Researcher: The target is a choline-binding protein from Ligilactobacillus salivarius: MLYGWQNIDGKVYYFDKVTGKMTVGQKNIGGNWYLFDSKGAMQRDFQYIANQSKTDYYNKDGWMLYGYQLINGKKYYFNTIAGAKE

The starting design is a 91-residue minibinder: GNNSEDYPTVAELRAAMLRVAKRRKAEGKPSAGLEAAAAKLKKVKKAKVKSLLFTPRKNKPGKLTLTLDSGKEYEFDASPAEAEALIMELQ

Modelled complex:
């Protein structure tokens, strides 16, 4: 049974530290929001979130970024609160 | 095709850091993060800014991560307000 952060074949996963359940979807871990696909793999870069009709950005460590960012020479603004709804 | 000719230079970034820090100091707002960042970049020459990312930190100053088009990275402490002002200052 796997627990916590795991790197398996170059992909990063998070298993619940108590139950070992694999994380899928958006999850706050240690104060940062991450995104895991349906197979549990942590996502990076621009990610379209269909059920929220928005695009988020995740840095190389998998952290959702907020506010103004400069990415590939272009300025972007991301909502300051993850999952914020109108 | 894809090249870095439109990326800000490190010189332009450093100049923006100094302008923003000066303006914030005149307004009585925290500026030390950007002053320290500008000092660290003083010796960096003829490089382009690929990305400048801001991440908040719990109970610490936030972190600016500069990535040059060469792939080299720098990290600086900055408040959210300092980082926002800096990124908006860049053309």
């Amino acid at each position: 049974m796997l627990y916590g952060w795991q790197n398996i074949d170059g992909k990063v996963y998070y298993f619940d530290k108590v139950t070992g359940k694999m994380t899928v979807g958006q999850k706050n871990i240690g104060g940062n929001w991450y995104l895991f696909d349906s197979k549990g793999a942590m996502q990076r870069d621009f990610q379209y979130i269909a059920n929220q009709s928005k695009t988020d950005y995740y840095n190389k460590d998998g952290w959702m970024l907020y506010g103004y960012q400069l990415i590939n020479g272009k300025k972007y603004y991301f909502n300051t609160i993850a999952g914020a709804k109108e | 095709g894809n090249n870095s000719e439109d990326y800000p230079t490190v010189a332009e970034l450093r100049a923006a850091m100094l302008r923003v820090a000066k303006r914030r100091k005149a307004e009585g707002k925290p500026s030390a993060g950007l002053e320290a960042a500008a000092a660290k970049l003083k010796k960096v020459k003829k490089a382009k800014v690929k990305s400048l990312l801001f991440t908040p930190r719990k109970n610490k100053p936030g972190k600016l991560t500069l990535t040059l088009d060469s792939g080299k990275e720098y990290e600086f402490d900055a408040s959210p307000a300092e980082a926002e002002a800096l990124i908006m200052e860049l053309q």

How does it sit?

Modeller: All structures and binding outcomes here are computed, not measured. The binder's first strand pairs backbone to backbone with the target, Lys50 with target Asn72 and Gly73, and Leu52 with target Leu70. Binder Leu53 nestles against target Tyr57, Leu65 and Ile71. From the binder's third helix, Glu84, Ile87 and Met88 gather around target Tyr68. This design is the incumbent, the one each variant is built on and compared with until it is displaced.

Researcher: What happens with glutamine in place of Leu53 and aspartate in place of Glu73?

Modeller: Predicted affinity is lower. The variant cannot be placed reliably, so its contacts are unknown. Polar glutamine may suit Leu53's hydrophobic patch poorly, and shortening Glu73 on the third strand may strain its salt bridge with target Lys60.

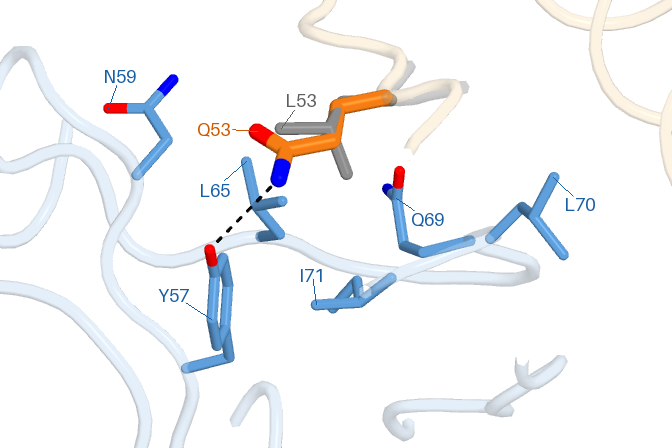
Glutamine in place of Leu53, with the old side chain gray, the new one orange, and target residues including Tyr57, Leu65 and Ile71 blue. The close-ups each come from a single predicted structure, whose polar contacts are dashed; the discussion ignores those that don't recur across predictions.

Researcher: And tryptophan in place of both Thr55 and Leu90?

Modeller: A large predicted loss, with no dependable pose. Thr55, on the first strand, rests on target Trp63, while the loop backbone at Leu90 hydrogen-bonds to target Lys75. This variant cannot separate the effects of the two bulky rings.

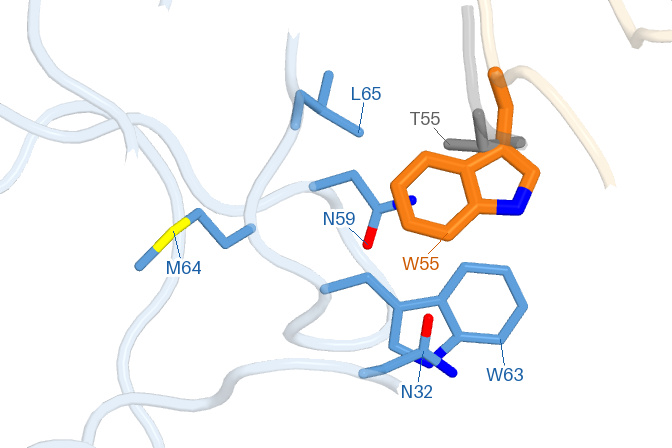
Tryptophan in place of Thr55, near target Trp63 and Leu65.

Researcher: Tyrosine in place of Pro8, with glutamate in place of Ile87?

Modeller: These are predicted to diminish binding greatly, and the pose is uncertain. Loop residue Pro8 only grazes target Leu70, whereas Ile87 fits against target Tyr68, Gln69 and Lys75. Burying a charge there could be costly, though neither mutation is isolated.

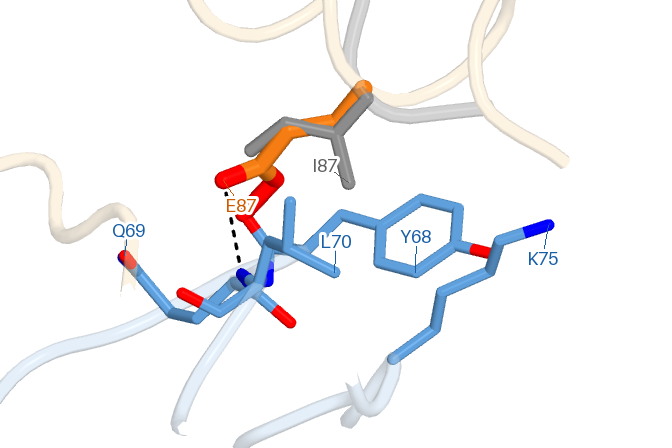
Glutamate in place of Ile87, near target Tyr68, Gln69 and Lys75.

Researcher: What about alanine in place of Pro56?

Modeller: Predicted affinity is higher, and this becomes the incumbent. Neither residue keeps a hold on the target from this loop, so contacts don't explain the gain. Removing proline might relax the backbone just beyond the first strand.

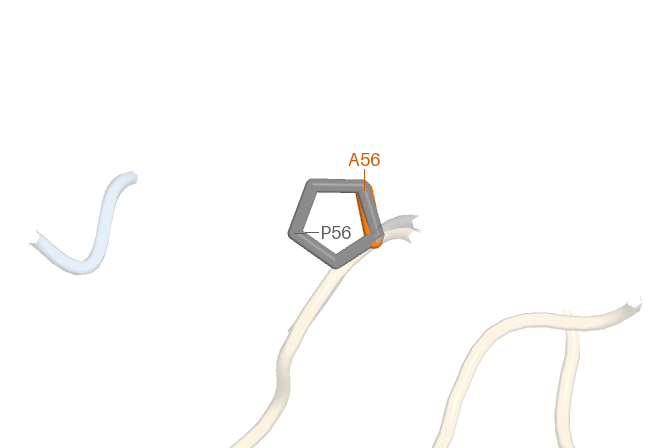
Alanine in place of Pro56, with no target residue close enough to draw.

Researcher: Alanine in place of Leu53, with isoleucine in place of Leu90?

Modeller: The pair is predicted to be very harmful, leaving no trustworthy pose. Alanine probably cannot cover target Tyr57, Leu65 and Ile71 as leucine does. Isoleucine might also disturb position 90's backbone hydrogen bond to target Lys75.

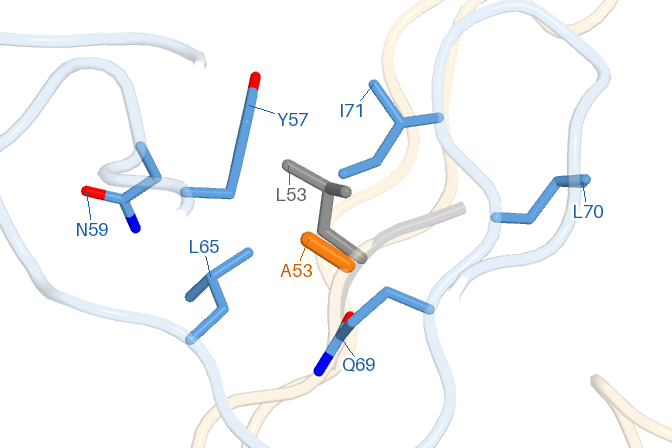
Alanine in place of Leu53, near target Tyr57, Leu65 and Ile71.

Researcher: Isoleucine in place of Glu35, with lysine in place of Pro80?

Modeller: A predicted gain, so both are carried forward. Position 35, in the second helix, has no lasting target contact either way. Lys80, in the third, newly brushes target Thr80, which is too little to explain the result or apportion credit.

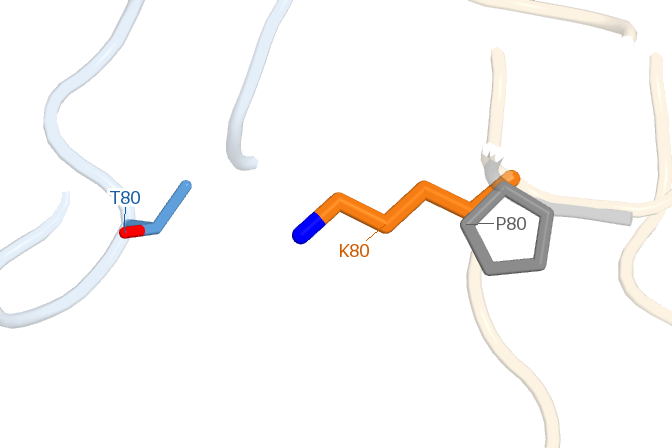
Lysine in place of binder Pro80, near target Thr80.

Researcher: How does glutamine in place of Glu73 fare?

Modeller: It is predicted to diminish binding. Glutamine still lies against target Lys60, but the salt bridge is gone. Since the two side chains are similar in size, the negative charge seems to be what matters.

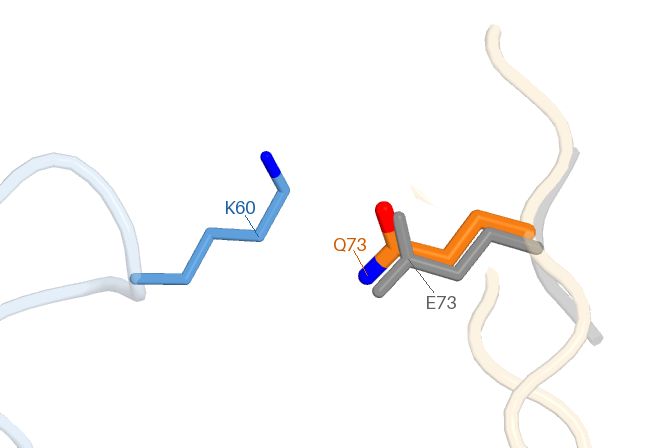
Glutamine in place of Glu73, beside target Lys60.

Researcher: Serine in place of Glu84, with tryptophan in place of Gln91?

Modeller: Predicted affinity is far lower. Little serine hardly reaches target Tyr68, which glutamate leans on. At the binder's tail, glutamine only skims target Lys75, while tryptophan spreads over target Leu70, Gly73 and Lys75. That added contact either fails to offset the loss at Tyr68 or is itself unfavorable.

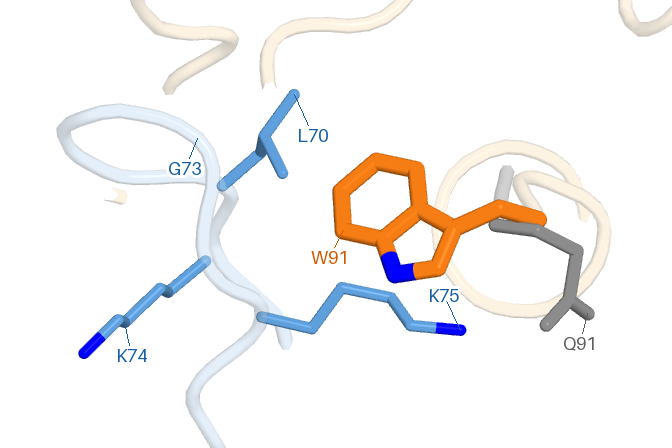
Tryptophan in place of Gln91, near target Leu70, Gly73 and Lys75.

Researcher: Aspartate in place of Glu75, with glycine in place of Ala83?

Modeller: These are predicted to be harmless but no help, so the incumbent stays. Neither position, on the third strand and third helix respectively, engages the target consistently before or after.

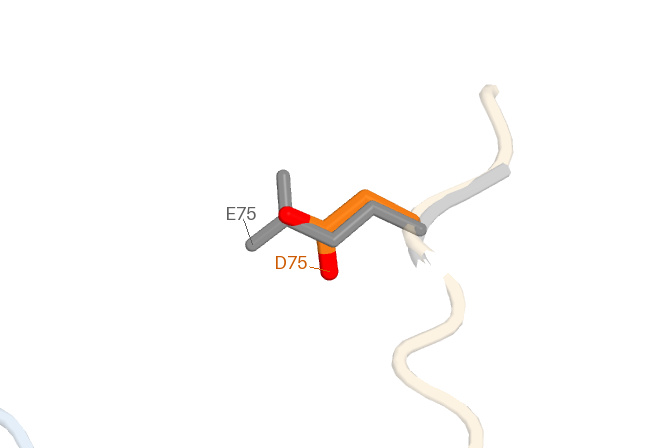
Aspartate in place of Glu75, with no target residue near enough to show.

Researcher: What of lysine in place of Leu52, with tryptophan in place of Gln91?

Modeller: A steep predicted loss, and the binder's placement becomes unclear. Besides pairing backbones with target Leu70, Leu52 presses against it, a hydrophobic role that charged lysine probably fills poorly. Trp91, replacing a faint touch on target Lys75, now features in two large losses, so it may share the blame.

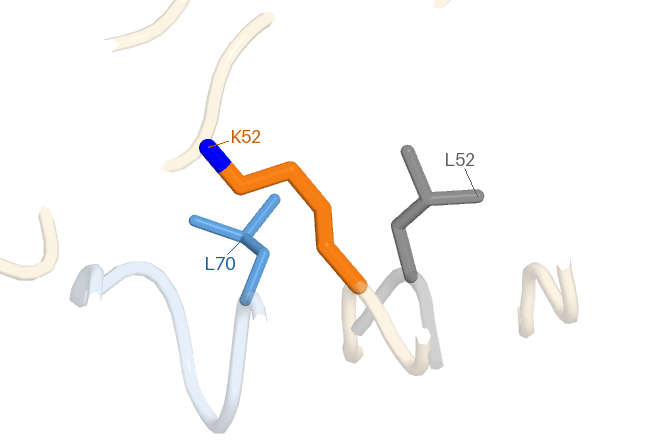
Lysine in place of Leu52 near target Leu70, with the variant laid onto the incumbent's pose.

Researcher: Glutamine in place of Phe54, with tryptophan in place of Thr55?

Modeller: Predicted affinity is about the same, and neither is kept. Position 54 retains its backbone hydrogen bond to target Gln69, and both Gln54 and Glu84 gain bonds to the backbone of target Tyr68. Trp55 covers target Trp63 and Leu65, as threonine does, and adds a hydrogen bond to target Asn32. Extra bonds may merely repay the cost of shedding water. Tolerance of Trp55 here also casts suspicion on Trp90 in the earlier double-tryptophan variant.

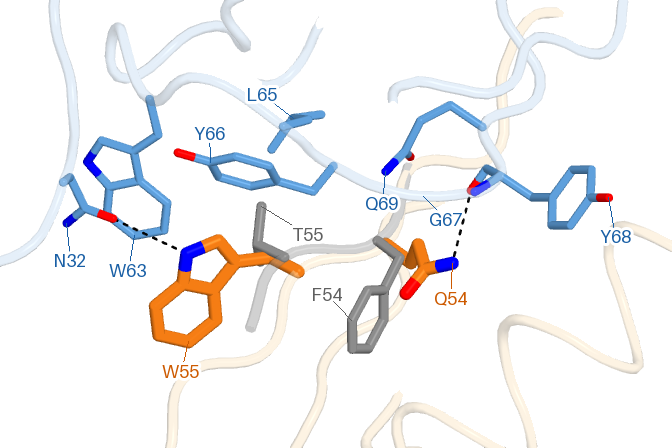
Glutamine in place of Phe54 and tryptophan in place of Thr55, near target Asn32, Trp63, Leu65, Tyr68 and Gln69.

Researcher: Valine in place of Ser51, with tryptophan in place of Phe54?

Modeller: Together they are predicted to diminish binding sharply, with no reliable pose. Both sit on the pairing strand, where Ser51 lightly touches target Leu70, Ile71 and Asn72, and Phe54's backbone bonds to target Gln69. More bulk at either might upset the pairing.

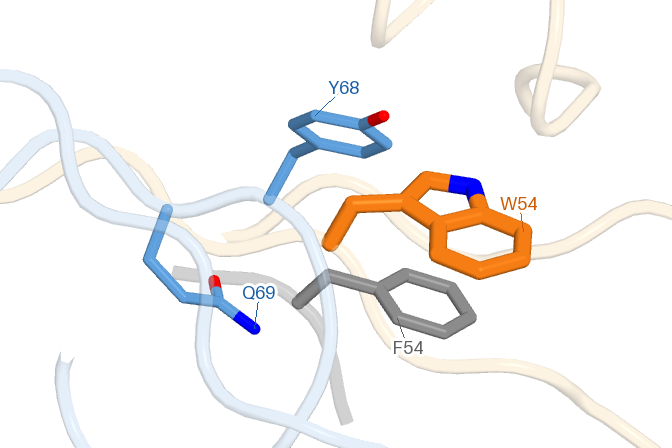
Tryptophan in place of Phe54, near target Tyr68 and Gln69.

Researcher: And glycine in place of Ala83 alone?

Modeller: Essentially no predicted change, so alanine stays. Neither residue has a persistent target contact. This suggests that Asp75, its earlier partner, is roughly neutral too.

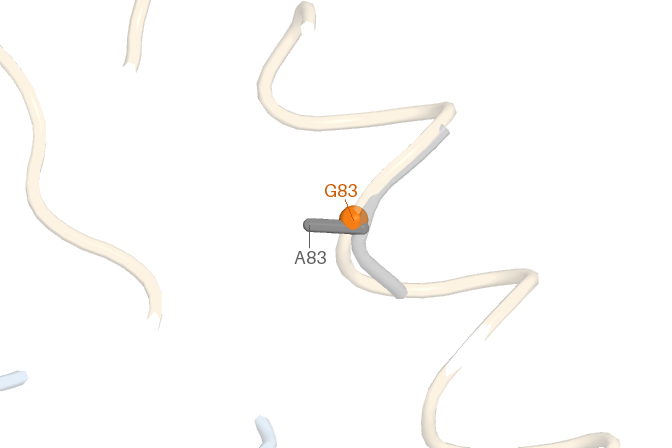
Glycine in place of Ala83, with no target residue close enough to draw.

Researcher: Threonine in place of Leu53, with glutamate in place of Lys63?

Modeller: This variant is predicted to be harmful. Threonine keeps target Leu65 but loses Tyr57 and Ile71, although binder Ser51 gains a hydrogen bond to the backbone of target Asn72. Position 63, on the second strand, stays out of the interface, so the reduced hydrophobic contact is the likelier cause.

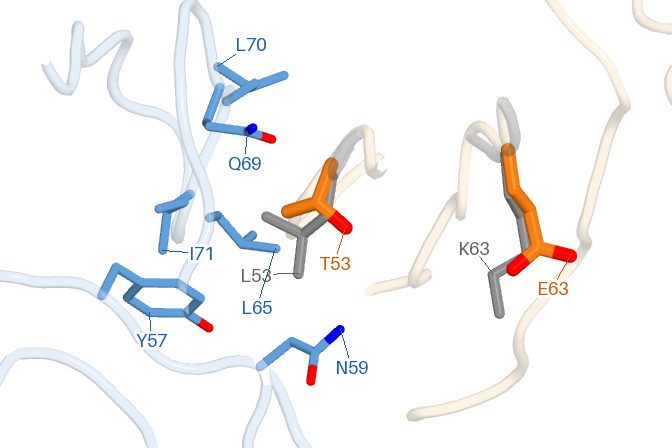
Threonine in place of Leu53 and glutamate in place of Lys63, with target Tyr57, Leu65 and Ile71.

Researcher: Phenylalanine in place of Tyr7, with aspartate in place of Glu84?

Modeller: A predicted loss, which the contacts don't explain. The ring at loop position 7 still rests on target Asn72 and Gly73, and aspartate still meets target Tyr68. Either the missing hydroxyl or the shorter acid could matter.

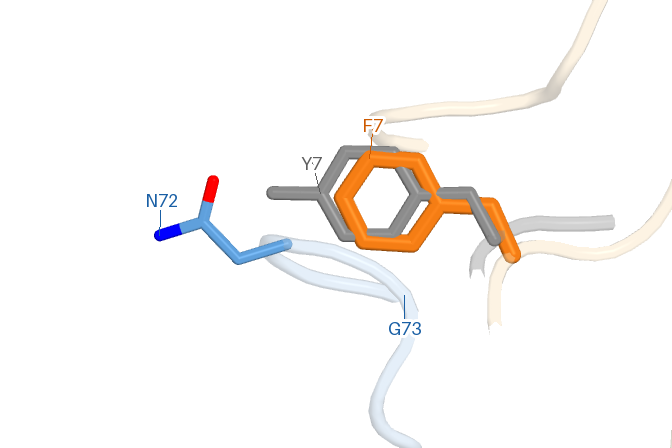
Phenylalanine in place of Tyr7, beside target Asn72 and Gly73.

Researcher: Arginine in place of Lys50, with isoleucine in place of Leu53?

Modeller: Predicted affinity is much lower. Arginine preserves lysine's contacts with target Asn72 and Gly73, and Ser51 again bonds to the Asn72 backbone. Isoleucine, however, holds only target Ile71, giving up Tyr57 and Leu65. Its branching nearer the backbone may be a poor fit, though arginine isn't cleared.

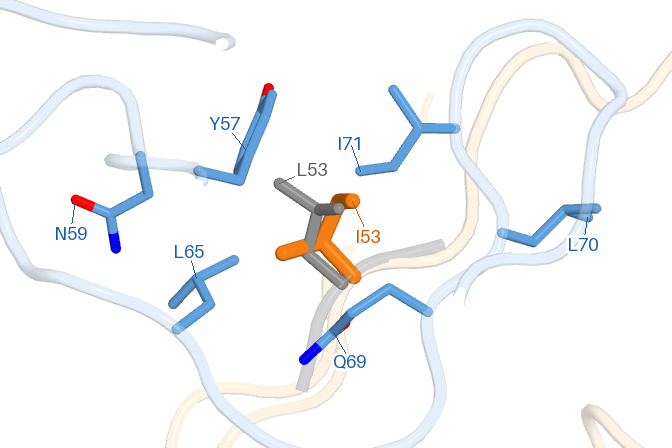
Isoleucine in place of Leu53, near target Tyr57, Leu65 and Ile71.

Researcher: Glutamate in place of Tyr7, with threonine in place of Ser51?

Modeller: They are predicted to diminish binding. Glutamate scarcely reaches target Asn72 and Gly73, where the ring lies, and Lys50 loses its backbone bond to Gly73. Thr51 settles more firmly on target Ile71, and Pro8 on target Leu70, apparently without compensating.

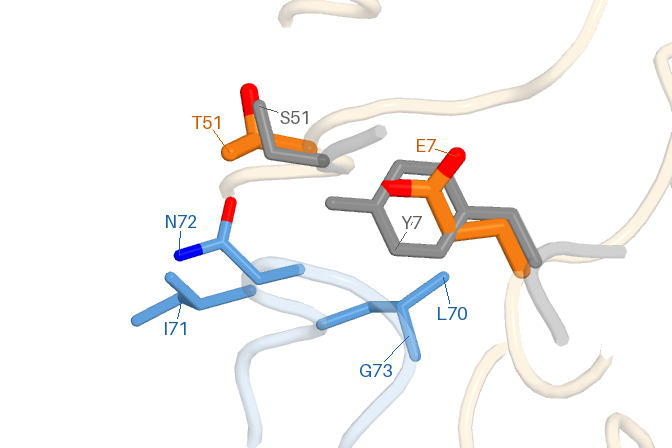
Threonine in place of Ser51 and glutamate in place of Tyr7, near target Leu70, Ile71, Asn72 and Gly73.

Researcher: Isoleucine in place of Pro8, with aspartate in place of Glu75?

Modeller: These are predicted to boost binding, and both join the incumbent. Ile8 loses proline's light touch on target Leu70, and position 75 remains uninvolved, so contacts offer no explanation. Asp75's apparent neutrality earlier hints at position 8, but Ile8 is never seen alone.

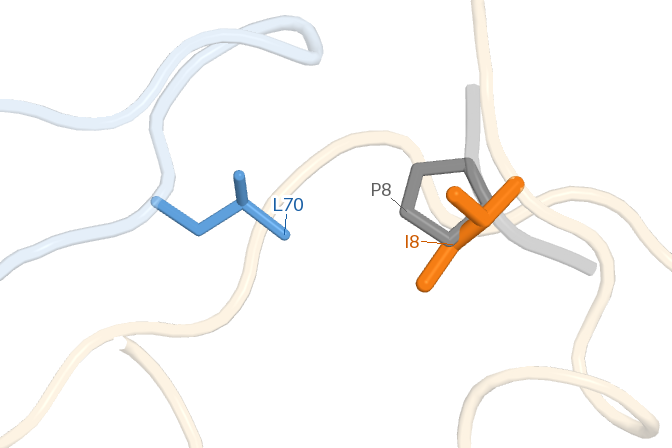
Isoleucine in place of Pro8, with target Leu70.

Researcher: Which design is best overall?

Modeller: That last incumbent, whose predicted affinity is far higher than the starting design's. It carries Ile8, Ile35, Ala56, Asp75 and Lys80, and its interface is modelled with confidence: GNNSEDYITVAELRAAMLRVAKRRKAEGKPSAGLIAAAAKLKKVKKAKVKSLLFTARKNKPGKLTLTLDSGKEYDFDASKAEAEALIMELQ

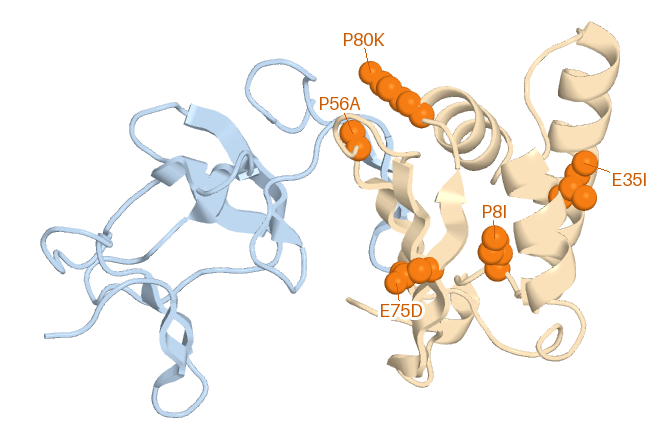
The final complex, with the target pale blue, the binder pale orange and side chains that differ from the start as orange spheres.

Researcher: So what does this target want from a binder?

Modeller: The predictions favor a strand, binder residues 50 to 54, whose backbone hydrogen-bonds to target Gln69, Leu70, Asn72 and Gly73. It should offer leucine at 52 to target Leu70 and leucine at 53 to target Tyr57 and Leu65. Every variant replacing Leu53 loses, though each carries another mutation.

Around that strand, they favor tyrosine at 7 over target Asn72 and Gly73, and a helix meeting target Tyr68 with long Glu84 and hydrophobic Ile87 and Met88. Glutamate at 73 is preferred to glutamine beside target Lys60, although the final model shows contact there without the salt bridge.

They argue against charges at 7, 52 or 87, shortening 84, and tryptophan at the tail, all on evidence from paired mutations. Each predicted gain includes replacing a proline with little or no target contact, so the favored approach is to preserve the central contacts and adjust the scaffold around them.